Engineer: The target is a DUF5675 domain-containing protein from Gammaproteobacteria: MLTLYRKYFPDRTESELTMPDGTKICFLERPDLNNIPFKSCIPEGVYIVDRDYTGQHQFYRLRDVEGRTDIEIHLANYVHQLAGCLAPCMKIVDGVGINSEAAMDILLEWFGDSSWILEITHELD

The starting binder is a nanobody: QVQLVQSGGGLVQAGGSLRLSCAASVRLSSLVVIGWYRQAPGKQRELVADIRLSDRLFYADSGKGRFTISRDNAKNTVYLQMNRLKPEDTAVYYCHAIFQEGGPSEAWGQGTQVTVSS

In silico complex, binder last:
Amino acid sequence: MLTLYRKYFPDRTESELTMPDGTKICFLERPDLNNIPFKSCIPEGVYIVDRDYTGQHQFYRLRDVEGRTDIEIHLANYVHQLAGCLAPCMKIVDGVGINSEAAMDILLEWFGDSSWILEITHELD
Amino acid sequence: QVQLVQSGGGLVQAGGSLRLSCAASVRLSSLVVIGWYRQAPGKQRELVADIRLSDRLFYADSGKGRFTISRDNAKNTVYLQMNRLKPEDTAVYYCHAIFQEGGPSEAWGQGTQVTVSS
Repeated sequence: MLTLYRKYFPDRTESELTMPDGTKICFLERPDLNNIPFKSCIPEGVYIVDRDYTGQHQFYRLRDVEGRTDIEIHLANYVHQLAGCLAPCMKIVDGVGINSEAAMDILLEWFGDSSWILEITHELD
Repeated sequence: QVQLVQSGGGLVQAGGSLRLSCAASVRLSSLVVIGWYRQAPGKQRELVADIRLSDRLFYADSGKGRFTISRDNAKNTVYLQMNRLKPEDTAVYYCHAIFQEGGPSEAWGQGTQVTVSS
């Protein structure tokens, strides 16, 4: 199980995932607006992530997100490109994701066609 | 194949307490996460509390400070202690687990009705 640690901002959510070898990937998400479809990031929790060959972007999809459909992990650089999906990137600068393709290539190398488990949480003070 | 068998629940007055139980057919240490969801009539199912393989506990805001999740490893059982119950806690409560056997899988308990009268 990999753990995604969120930081919440008024206009976005920025997260960090550490791969088993210590490699760090950031994620860009929408702000937390109580799981409102198309506007909010998804609820914190533990999700199964499947390889997705049927979606528009064909990378990864989160299984059974409560109150949501088509929650993907896909390429994006800007929050407005996300309808609640998660965009991997190598770093985030002023709310903009950098090098989303390289970050996705790391996920594809680790997981390929296999399903995996993702915990989404925030750090406690 | 993981099976989750629930017990407990029922009718209680507001301010009362209930303890829900969920017995797993496997050792709890083999699960990635085990916990409780609830679904009230006409509402979406929501996470209430869980225990993660890292022993991290999670509590949703709706029950934080009133609900306590715990486990008995010898009995392969997880408990949800619900105190100071409110009418808005009325729902069907489902035990849920995620586990890894070849690949990620999940199991659901049969559901237990909790009804809190005002």

How does it sit?

Analyst: All structures and binding effects here come from prediction, not laboratory measurement. Numbering is sequential along each chain, not by antibody convention.

The binder's V32 and V33 in CDR1, with I98 and P104 in CDR3, cover a largely hydrophobic target patch of M1, V46, I48, S115, W116 and I117. In CDR2, R52 and R56 form salt bridges with target E119. Framework R45 rests against target E66, and CDR3's E106 lies near the like-charged target D64.

Engineer: How does V33R/I98L/P104T affect the favourability of binding?

Analyst: Predicted favourability drops sharply, and no reliable pose emerges. All three original residues touch the hydrophobic patch, which probably suits charged or polar groups poorly, but their effects cannot be separated.

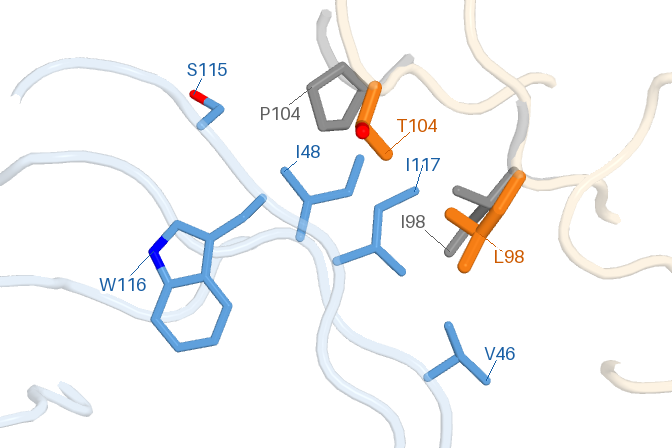
P104T and I98L overlaid on the earlier pose by target V46, I48 and I117, with old side chains gray, new ones orange and target residues blue. Here and below, any dashes link polar atoms that lie close in one sampled model; the text counts only contacts that most of the models share.

Engineer: Could P104G/S105R weaken the interaction?

Analyst: Yes, it is expected to weaken greatly, with no clear placement. P104 nestles against target I48 and S115 through I117, while S105 only grazes I48. Glycine may sacrifice both the ring's packing and its rigidity.

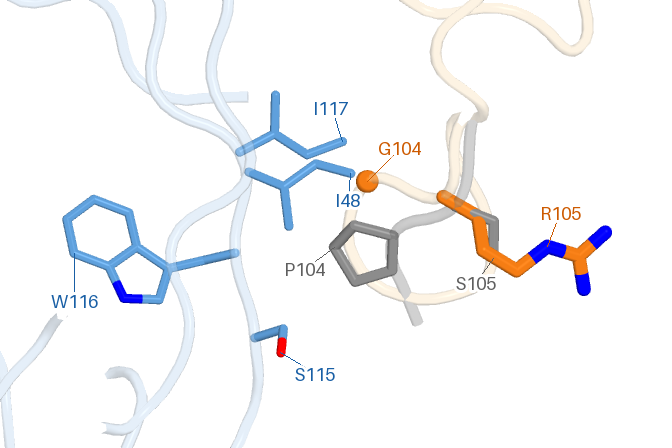
P104G and S105R overlaid near target I48 and S115 through I117.

Engineer: True or false: R52Y/R56N/I98L makes a weaker binder.

Analyst: True, far weaker in the prediction, and its pose is uncertain. Neutral residues replace both arginines that pair with target E119, plausibly removing an electrostatic anchor.

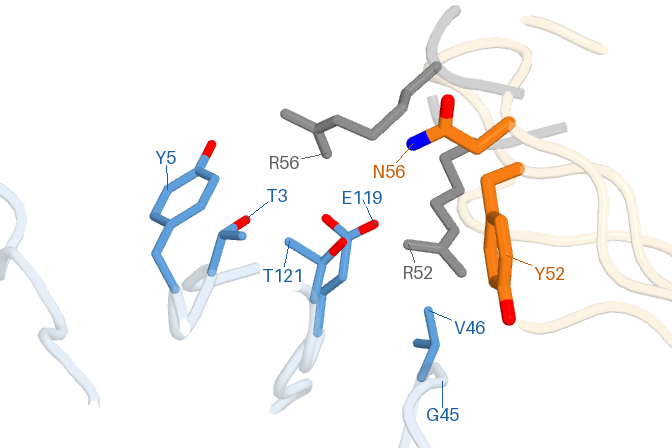
R52Y and R56N beside target Y5, V46 and E119.

Engineer: I'm curious whether V32L/P104E holds the target more firmly than the baseline, still the starting design.

Analyst: No, much less firmly as modelled, without a dependable pose. Leucine may crowd V32's place against target M1 and I117, while glutamate brings charge to proline's mostly nonpolar site.

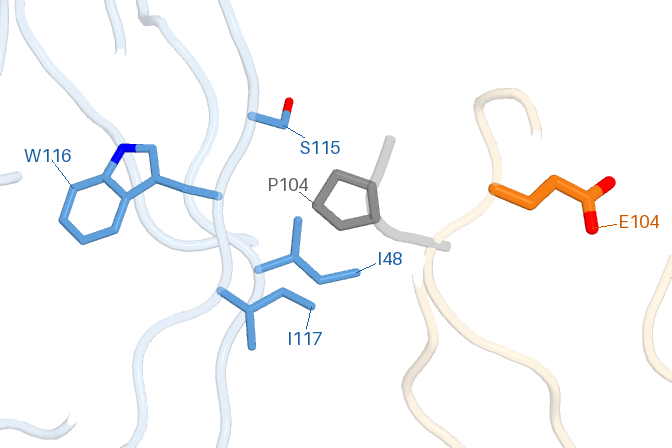
P104E overlaid near target I48, W116 and I117.

Engineer: What does F58Y/I98L do to the favourability of binding?

Analyst: Computed favourability goes down. F58's faint contact with target E44 fades, while L98 still meets target V46, I48 and I117. The contacts do not clearly explain the loss.

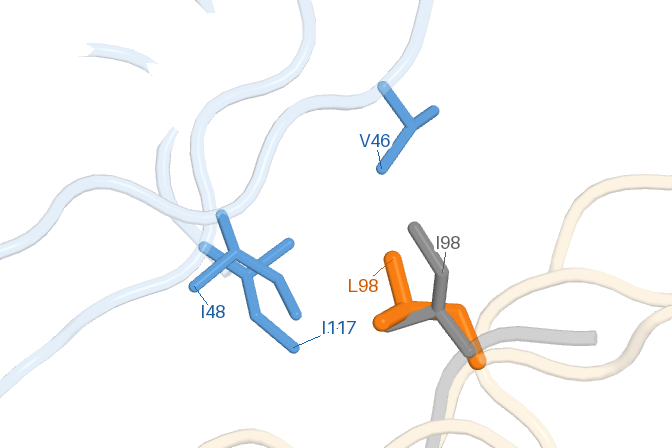
I98L beside target V46, I48 and I117.

Engineer: Could R52V/E106N loosen the interaction?

Analyst: Yes, severely; the prediction finds no convincing pose. Asparagine removes a negative charge near target D64, but valine cannot reproduce R52's salt bridge to target E119, which probably matters more.

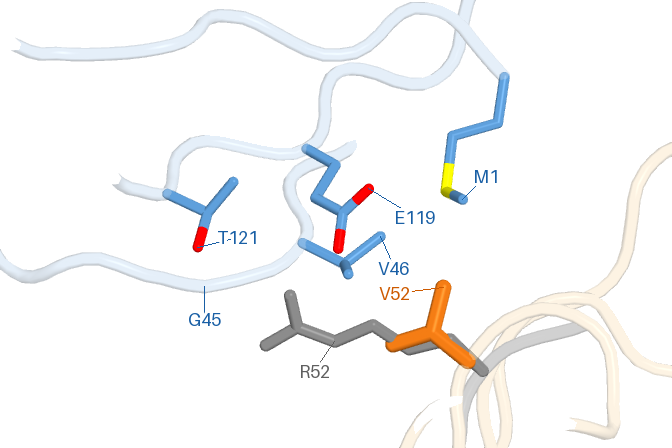
R52V overlaid near target V46 and E119.

Engineer: True or false: F58Y/S105K weakens binding.

Analyst: False, predicted binding strengthens, and this mutant becomes the baseline. The old residues brush target E44 and I48, and neither new one makes a lasting contact. The benefit may be indirect: R56 gains a salt bridge to target D125, and Q100 settles against target I117.

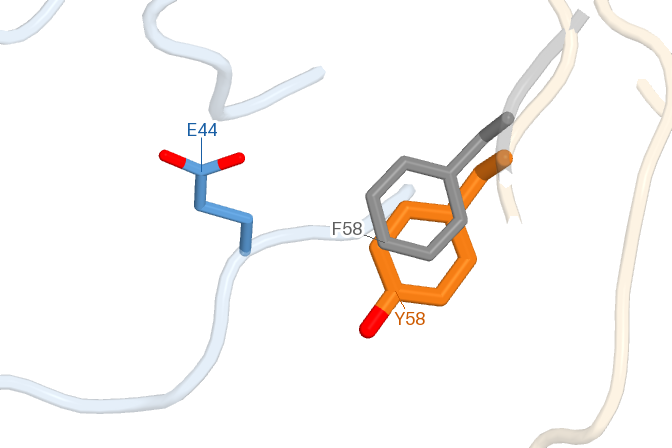
F58Y near target E44.

Engineer: Does V32T/I98L/E106F grip more firmly than this baseline?

Analyst: No, the modelled grip is far looser. T32 keeps valine's contacts, but L98 loses target I48. F106 gives up the salt bridge that E106 now makes with target R63, and R56 loses its bridge to target D125. These losses may add up.

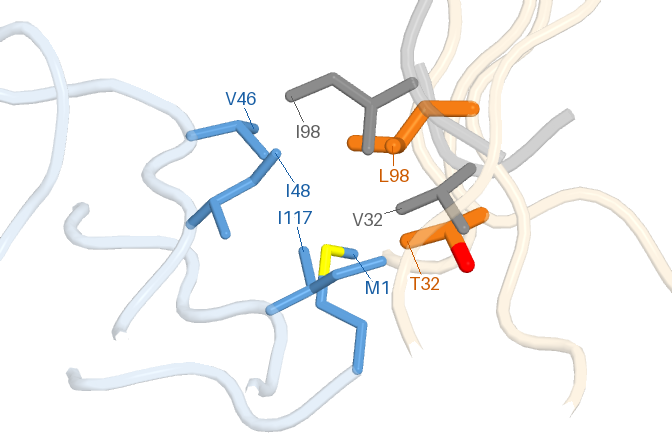
I98L and V32T beside target M1, V46, I48 and I117.

Engineer: How does favourability respond to R52L/E106V?

Analyst: It is predicted to plunge, leaving the placement unresolved. Leucine and valine can supply nonpolar packing, but not the salt bridges to target E119 and R63.

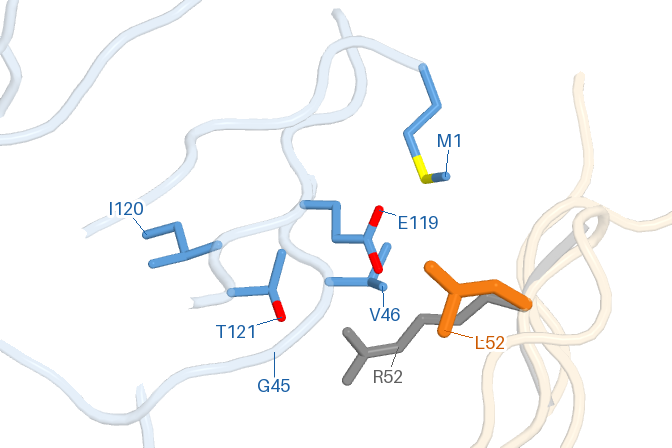
R52L overlaid near target V46 and E119.

Engineer: Might I98V/P104Q weaken the interaction?

Analyst: Yes, a large loss is expected, with no trustworthy pose. Both original residues press on target I48 and I117, so shortening one and making the other polar probably spoils that fit.

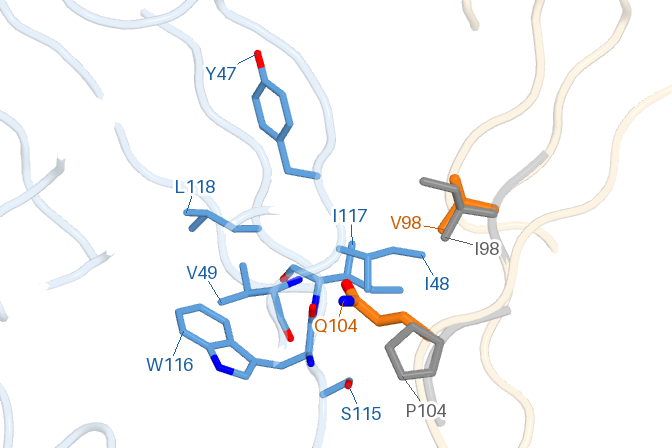
P104Q and I98V overlaid near target I48, W116 and I117.

Engineer: True or false: V33S/P104Q gives a weaker binder.

Analyst: True, it is computed to be much weaker and lacks a settled pose. Polar groups replace valine on target V46 and proline on target I48 and I117, likely a poor match for those hydrocarbon side chains.

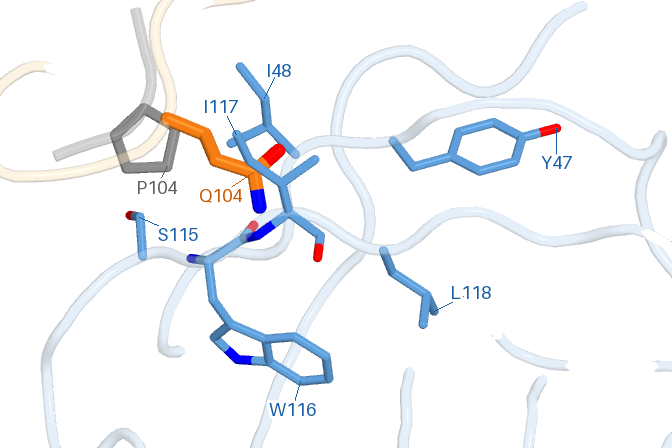
P104Q overlaid near target I48 and S115 through I117.

Engineer: I wonder whether V32A/S54L/P104I binds more firmly than the baseline.

Analyst: No, far less firmly by prediction, with no definite placement. Alanine shortens the side chain facing target M1 and I117, while S54 only skims target D125. Isoleucine keeps position 104 hydrophobic, so proline's shape may matter, though the other replacements cloud that inference.

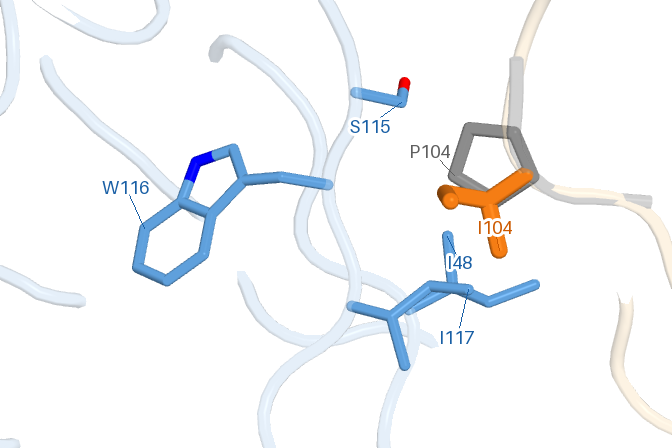
P104I overlaid near target I48, W116 and I117.

Engineer: How is favourability affected by R56H/E106W?

Analyst: It falls in the prediction. H56 loses arginine's salt bridges to target E119 and D125 and its hydrogen bond to the target's E123 backbone. W106 lies against target I48, R63 and D64 but forfeits the R63 salt bridge. The extra packing apparently cannot compensate.

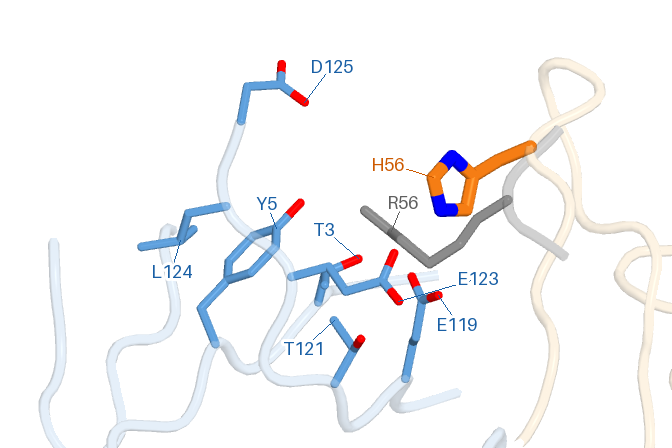
R56H near target E119, E123 and D125.

Engineer: Could V33T/R52Q weaken binding?

Analyst: Yes, modelled binding is far weaker, and the binder sits differently. The old contacts with target V46 and E119 disappear; T33 grazes target S115, and Q52 hydrogen-bonds to the target's D113 backbone. Losing arginine's charge may let the binder drift.

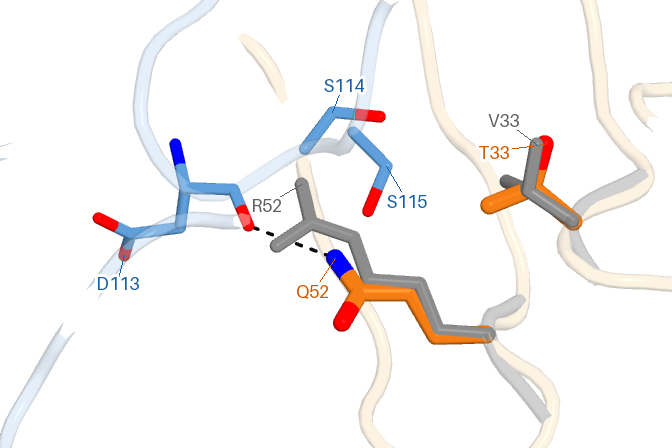
R52Q and V33T near target D113 through S115, with the old binder overlaid on the new pose.

Engineer: True or false: S54V/E106I makes the binder weaker.

Analyst: False, it is predicted to be stronger and becomes the baseline. I106 keeps contact with target I48, shedding both the R63 salt bridge and the like charge beside D64, possibly a worthwhile trade. V54 has no persistent contact. Elsewhere, Q44 meets target G67, R45 bridges to target E66 and L53 reaches target M1, while R56's bridge to target D125 and Q100's packing on target I117 lapse.

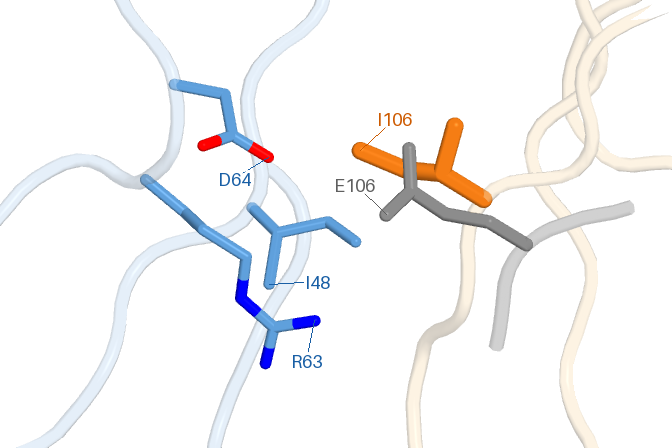
E106I beside target I48, R63 and D64.

Engineer: Is the target held more firmly with F99Y/G102D/I106Y?

Analyst: Yes, more firmly as computed, and all three replacements carry forward. Where I106 touches only target I48, Y106 spans target I48, R63 and D64 and hydrogen-bonds to the backbones of the first two. Positions 99 and 102 make no stable contact before or after, so Y106 is the likeliest contributor, though it is not isolated.

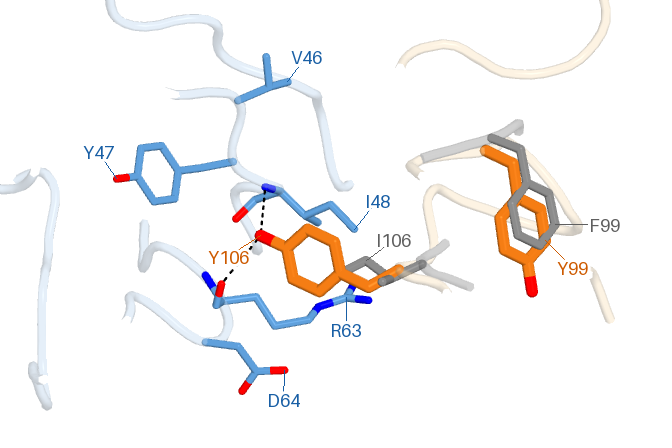
I106Y and F99Y with target I48, R63 and D64.

Engineer: What happens to favourability with V54G/Y106L?

Analyst: It is expected to decline. L106 retains only target I48, and position 54 remains out of steady contact. Although Q100 regains target I117, losing tyrosine's ring and hydroxyl probably costs more.

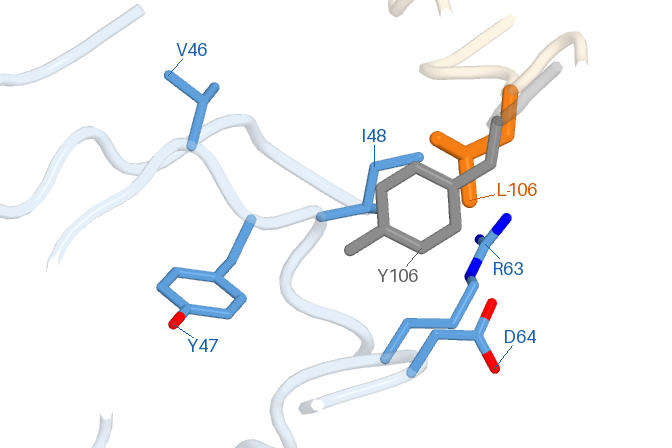
Y106L beside target I48, R63 and D64.

Engineer: Could R52N/Q100V weaken the interaction?

Analyst: Yes, drastically according to the prediction, with no credible pose. Q100 hardly reaches target I117, so the likelier cause is losing R52's packing on target V46 and its salt bridge to target E119.

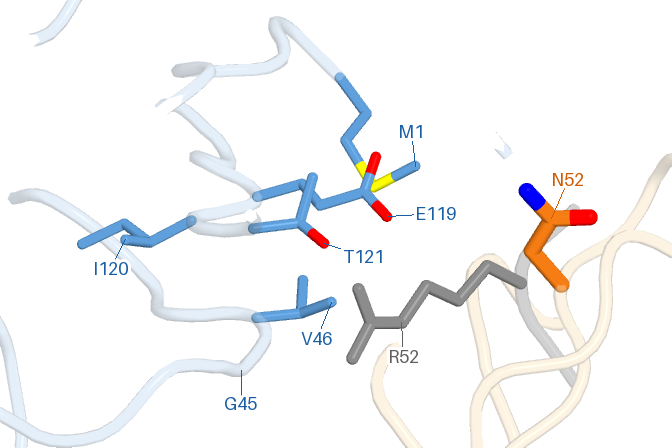
R52N overlaid near target V46 and E119.

Engineer: Which design is best overall?

Analyst: The one carrying S54V/F58Y/F99Y/G102D/S105K/E106Y, which is predicted to bind far better than the start, with a confidently modelled interface: QVQLVQSGGGLVQAGGSLRLSCAASVRLSSLVVIGWYRQAPGKQRELVADIRLVDRLYYADSGKGRFTISRDNAKNTVYLQMNRLKPEDTAVYYCHAIYQEDGPKYAWGQGTQVTVSS

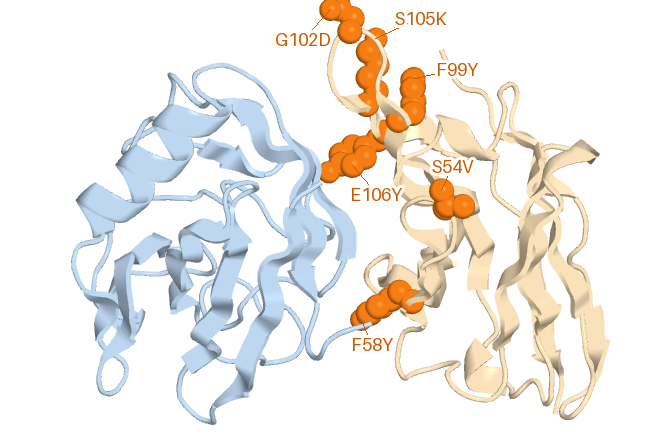
The final complex, target pale blue and binder pale orange, with side chains that differ from the start as orange spheres.

Engineer: What does this target want from a binder?

Analyst: The predictions favor compact nonpolar residues, V32, V33, I98 and P104, over the target's M1, V46, I48 and I117. Beside that patch, they favor long, positive side chains, R52 and R56, paired with target E119. At 106, tyrosine offers both broad packing and hydrogen bonds to the target backbone. Around this core, R45 pairs with target E66, L53 touches target M1, and Q44 and Y58 hydrogen-bond to target N35 and E44, respectively, in the final complex.

The predictions argue most against replacing R52 or P104. Every mutant altering V32, V33, R56 or I98 also fares worse, although replacements always come in groups, so individual blame is uncertain. The predicted gains come from mutants that keep those six residues and change position 106 or sites with little direct contact.